Side-chain replacements in a minibinder for a bacterial PDZ domain-containing protein

The target was a bacterial PDZ domain-containing protein: MAIAVDKLSAKPEFTKIVAQSNEGKSMGSVKVYVGTIPDYSYSGSGMKISGVKEGGPAEKGGLKAEDIIIKFGENEVKDIYGYMYAMSGYKPGDEVVVIVLRNNEEVPLNITLGSR

The starting minibinder was: DSFEEEYFERVFKRLLRRAREISPDLAMFFEFNFFQIAGGPSDEETRKYLREFLRYARRMLAAQ

The two are predicted to dock like this:
Amino acid sequence: MAIAVDKLSAKPEFTKIVAQSNEGKSMGSVKVYVGTIPDYSYSGSGMKISGVKEGGPAEKGGLKAEDIIIKFGENEVKDIYGYMYAMSGYKPGDEVVVIVLRNNEEVPLNITLGSR
Amino acid sequence: DSFEEEYFERVFKRLLRRAREISPDLAMFFEFNFFQIAGGPSDEETRKYLREFLRYARRMLAAQ
């Protein structure tokens, strides 16, 4: 089976979210907190962050402003929606490896997910 | 400070209702982003981030 990378990043994620939202139980990755602040002006691939909440899981795990999140656990992150949907598979207390682009290098970071 | 919390909640609830009328994905996007900002310690930087998010959310709704 030949699967194009583009198919993994776009349509199936929206369909999956819509199906889950019918019960309201999967809304917004209900319990998981990371404390990342998206850069809403960024239009490239991944999710660029403008900052991290002080004392939160992102800061403790080493995420920094200007990082571009490209992978969250086993899920590629192509945009803010991809980031959001990747979190829906986790629970507070889980450890996850997050890969960012920082100074044109992939940097793996170990994040312990919090509770909101 | 409690006045600002009530303001952010009131504005967010109004924007979220409009987002729900448009699509479940947009509503989920609004809830996710709002609570990632509001879920941690409340401080001046948090209020700055909430204002930025709400401004962005209004622009997304206006573009519909």

Nothing was tested at the bench; all structures and effects on binding are model predictions.

The first design carried Gln36Val. In the binder's second helix, Gln36 had touched target Tyr33 and hydrogen-bonded to the backbone of target Val32, Val34 and Gly35. The result was a predicted loss. Valine rested against target Val30, and the shifted binder gave up its hydrogen bonds to target Lys53. A short, nonpolar side chain presumably could not satisfy that exposed backbone.

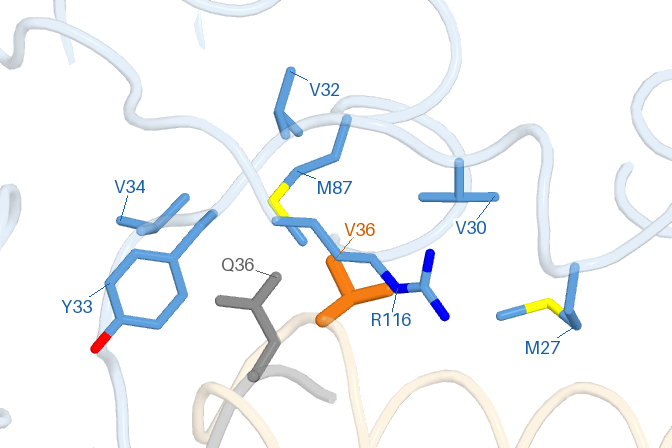
Gln36Val near target Val30, Val32, Tyr33 and Val34, with the old side chain gray, the new one orange and target residues blue. Here and below, any dashes link polar atoms that lie close in one sampled model; the description keeps to bonds found in a majority of the models.

Glu31Arg changed a second-helix residue that had no consistent contact with the target. Predicted binding was essentially unchanged. Although the pose moved, arginine found no partner either, which probably explains why charge mattered little here.

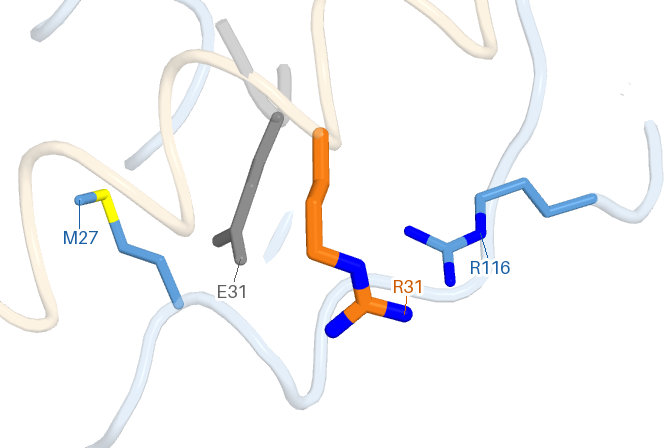
Glu31Arg with target Met27 and Arg116.

Next door, Phe32Glu replaced a ring lying against Tyr83, Met84 and Met87 on a target helix. This was favored by the calculation and became the parent sequence. In an adjusted pose, glutamate touched target Val30 and Met84 and formed a salt bridge with Arg116, while binder Leu26 and Phe29 reached target Phe14. The charge pairing, the repositioning or both may have helped.

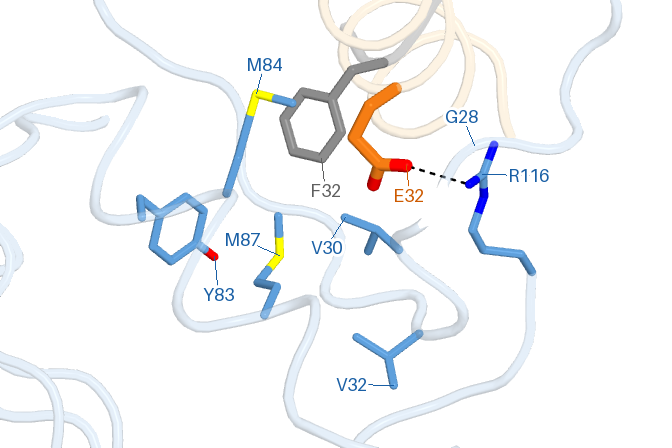
Phe32Glu among target Val30, Tyr83, Met84, Met87 and Arg116.

In the third helix, Tyr49Asn replaced a residue resting on target Ile37. Predicted binding was reduced. Asparagine still reached that isoleucine, but the binder shifted, and a small amide was probably a poorer cover for a hydrophobic side chain.

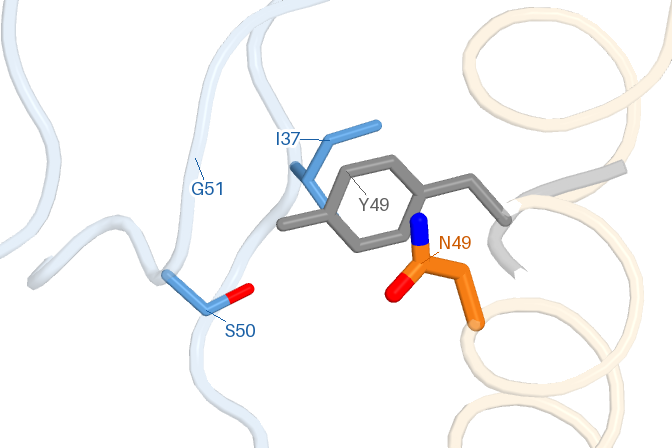
Tyr49Asn beside target Ile37, Ser50 and Gly51.

Glu32Tyr exchanged the glutamate that touched target Val30 and Met84 and paired with Arg116. It gave a poorer predicted binder. Tyrosine kept the nonpolar contacts and added target Met87, which apparently did not make up for the missing salt bridge and lost contacts with target Phe14 and Tyr40.

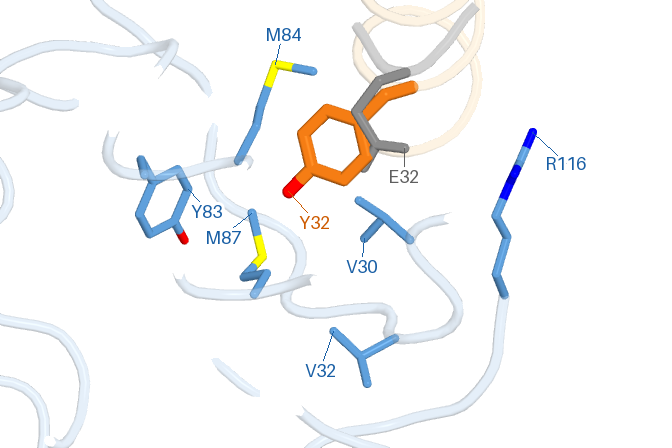
Glu32Tyr with target Val30, Met84, Met87 and Arg116.

Gln36Trp returned to the glutamine bonded to the target backbone from Val32 to Gly35. The predicted loss was large. The model could no longer place the binder reliably; a bulky indole likely could neither fit there nor reproduce the hydrogen bonds.

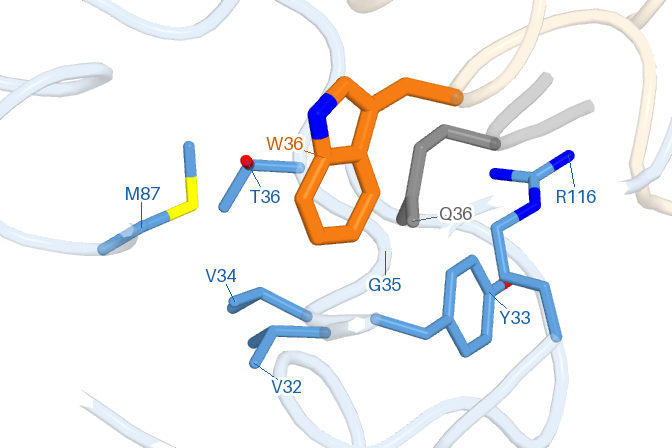
Gln36Trp alongside target Val32 through Thr36.

Tyr56Lys altered a third-helix ring that lay against target Tyr40. It was disfavored by the calculation. Lysine maintained that contact, but the pose changed and binder Leu26 and Phe29 left target Phe14. Two aromatic rings may have held this edge more steadily.

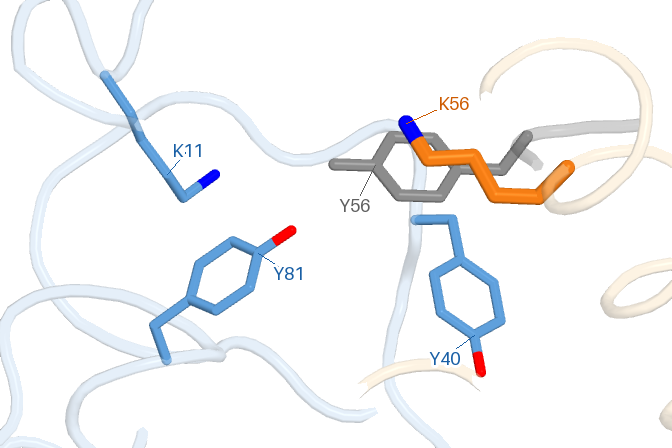
Tyr56Lys near target Lys11, Tyr40 and Tyr81.

Back in the second helix, Asn33Leu replaced a residue that touched and hydrogen-bonded to target Tyr40. It brought a predicted gain and joined Glu32 in the parent sequence. Leucine settled against target Pro38 and Met84, and binder Tyr49 gained contact with target Lys53. Filling this nonpolar space seemed worth more than the hydrogen bond.

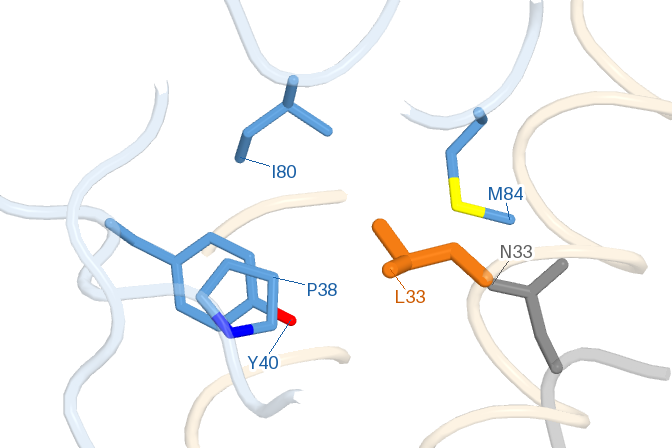
Asn33Leu among target Pro38, Tyr40, Ile80 and Met84.

Asp25Arg concerned a second-helix residue with no stable target partner in this parent sequence. It was predicted to be tolerated, without benefit, and was not kept. Arginine reached target Ile17 and Gln20, bonding to the latter's backbone. Why those extra contacts brought nothing was unclear.

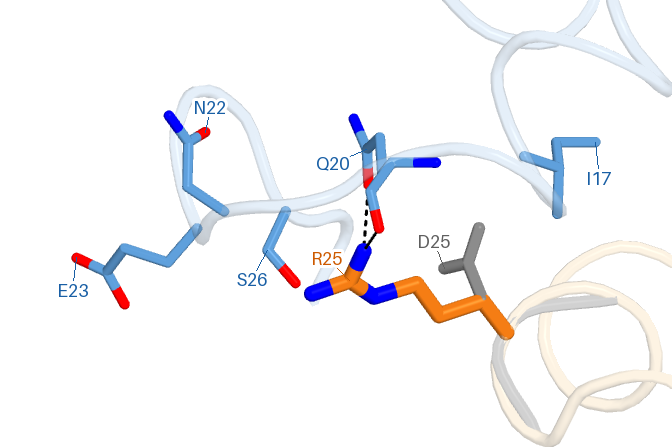
Asp25Arg near target Ile17 and Gln20, with the old binder superimposed on the new pose.

Glu32Phe restored the original ring where glutamate, with Leu33 now beside it, touched only target Val30. Predicted binding stayed about level, and glutamate was retained. Phenylalanine added target Tyr83, Met84 and Met87, while binder Leu33 lost Met84 as the pose shifted. With no salt bridge to sacrifice in this parent sequence, the exchange may have been even.

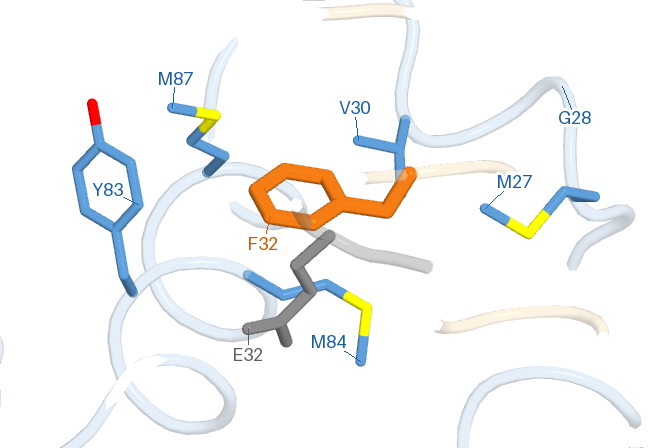
Glu32Phe with target Val30, Tyr83, Met84 and Met87.

Phe35Gly removed a second-helix side chain that only grazed target Tyr33 and Arg116. It was predicted to be severely damaging. No dependable binding arrangement emerged. Such light contacts hardly explained this, but glycine may have destabilized the helix carrying much of the interface.

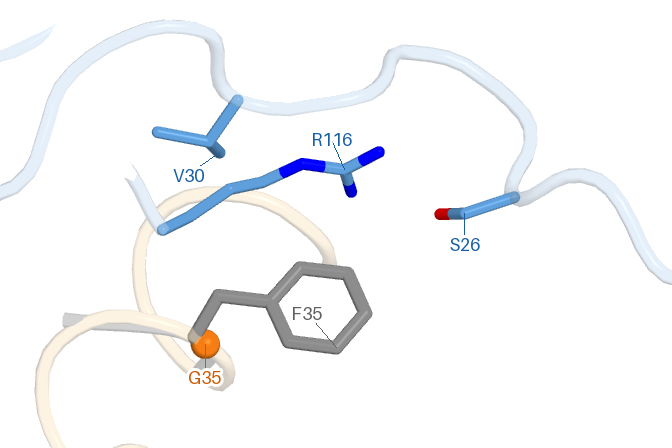
Phe35Gly near target Ser26, Val30 and Arg116, with the variant overlaid on the earlier pose.

Ile37Trp enlarged a second-helix residue that touched the target's own Ile37 and bonded through its backbone to target Lys53. Predicted binding was sharply reduced. The hydrogen bond survived, but the isoleucine contact vanished, and neighboring binder residues lost contacts with target Pro38, Tyr33 and the side chain of Lys53. The larger ring probably disturbed a close fit.

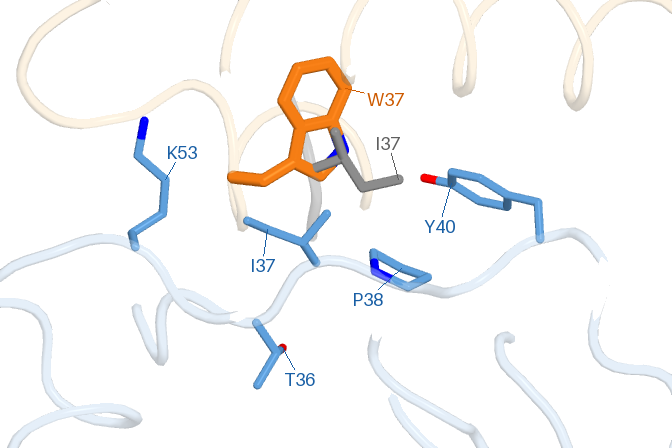
Ile37Trp with target Thr36, Ile37, Pro38 and Lys53.

Phe53Gln changed a third-helix residue that just brushed target Tyr40. The calculation strongly disfavored it. The binder's placement became uncertain, which that marginal contact did not explain; the ring may have supported the binder's own core.

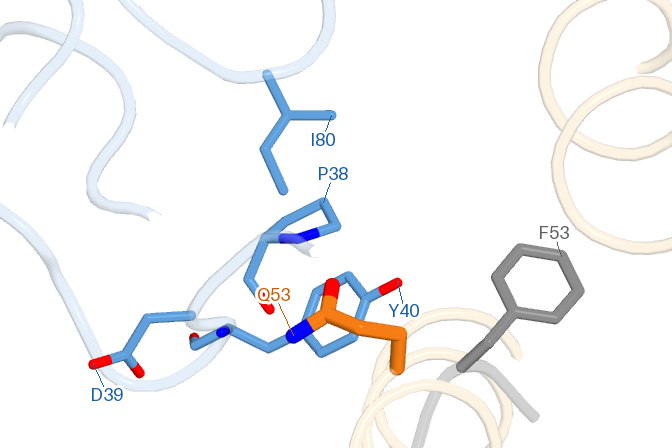
Phe53Gln near target Pro38, Tyr40 and Ile80, with the variant overlaid on the earlier pose.

Glu45Arg reversed the charge of a third-helix residue lacking any regular target contact. Predicted binding improved, and this design became the parent sequence. Arginine hydrogen-bonded to the backbone of target Val52, and binder Pro41 met target Gly55 and Gly56. Its length and hydrogen-bond donors likely supplied an anchor, and a positive charge may also have suited nearby target Glu54.

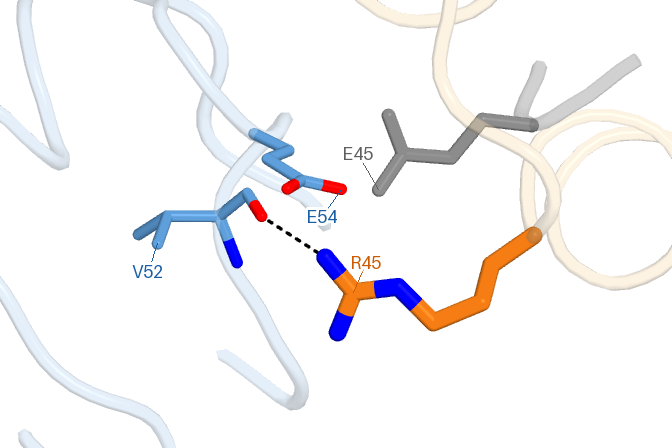
Glu45Arg beside target Val52 and Glu54.

Further along that helix, Glu52Leu replaced a residue leaning on target Tyr40. A large predicted loss followed. The complex had no trustworthy pose, leaving the cause open, although this site may need a polar side chain.

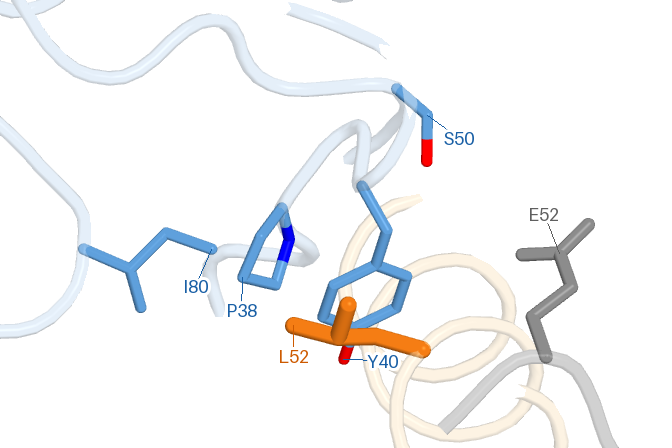
Glu52Leu near target Pro38 and Tyr40, with the variant overlaid on the earlier pose.

Phe29Leu/Gln36Glu changed two second-helix residues together. Phe29 had touched target Phe14, Ile80, Tyr81 and Met84; Gln36 had bonded to the target backbone from Val32 to Gly35 and touched Tyr33, Met84 and Met87. The pair was predicted to be advantageous and entered the parent sequence. Leucine kept Ile80 and Tyr81, while glutamate bonded along the target backbone from Tyr33 to Thr36 and to the Thr36 side chain. The pose shifted, and the binder's first helix now met target Phe14 and Ile17. A carboxylate suits backbone NH groups, but neither replacement was tested alone, so neither could take the credit.

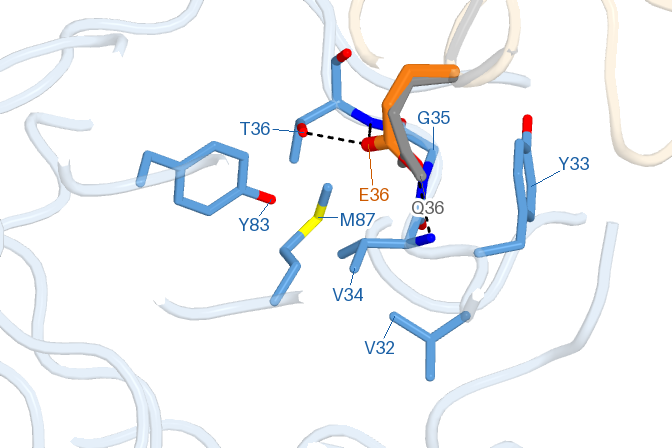
Gln36Glu, one of the paired replacements, beside target Val32 through Thr36 and Met87, with the old binder superimposed on the new pose.

Tyr49Asp replaced the ring now lying against target Ile37 and Lys53. The design was a poorer predicted binder. Aspartate kept only Ile37, and in the altered pose the first helix lost its contacts with target Phe14 and Ile17. As with asparagine, a short polar group seemed unable to stand in for the ring, even with a lysine nearby.

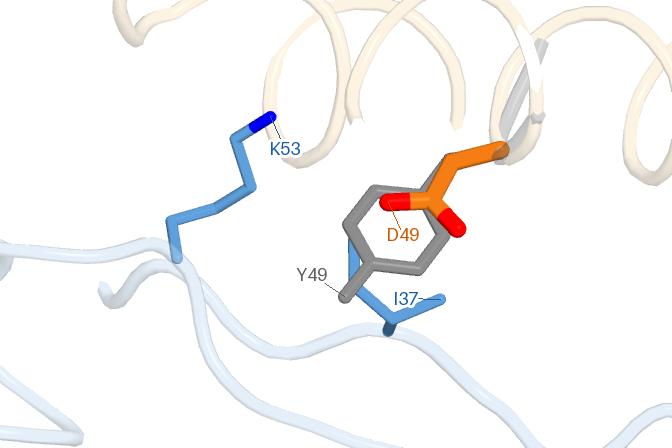
Tyr49Asp with target Ile37 and Lys53, with the old binder superimposed on the new pose.

The best design overall carried Phe29Leu/Phe32Glu/Asn33Leu/Gln36Glu/Glu45Arg. It had a confidently modelled interface and was a far better predicted binder than the start: DSFEEEYFERVFKRLLRRAREISPDLAMLFEELFFEIAGGPSDERTRKYLREFLRYARRMLAAQ

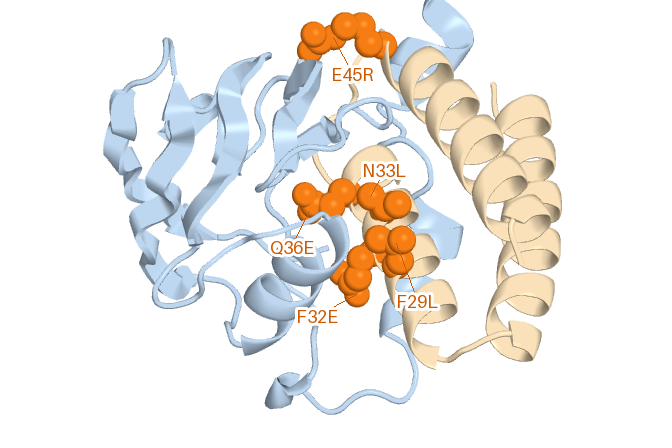
The final complex, with the target pale blue, the binder pale orange and side chains that differ from the start as orange spheres.

For this target, the predictions favor a helix offering a slender polar side chain, glutamine or glutamate at binder position 36, to the target backbone around Val34 and Gly35. Beside it, they favor leucine at 33 against target Pro38 and Met84, with a hydrophobic residue at 29 covering target Ile80 and Tyr81. Glutamate at 32 appears most useful when it can pair with a positive target residue such as Arg116.

On the binder's third helix, the predictions favor arginine at 45 for the backbone of target Val52, tyrosine at 49 over target Ile37 and Lys53, and Glu52 and Tyr56 against target Tyr40. The first helix also covered target Phe14 and Ile17, though its residues were never varied.

The calculations argue against valine or tryptophan at binder position 36, tryptophan at 37, short polar residues at 49, leucine at 52 and lysine at 56. They also favor keeping binder Phe35 and Phe53, whose replacement brought large predicted losses even when they had little contact with the target.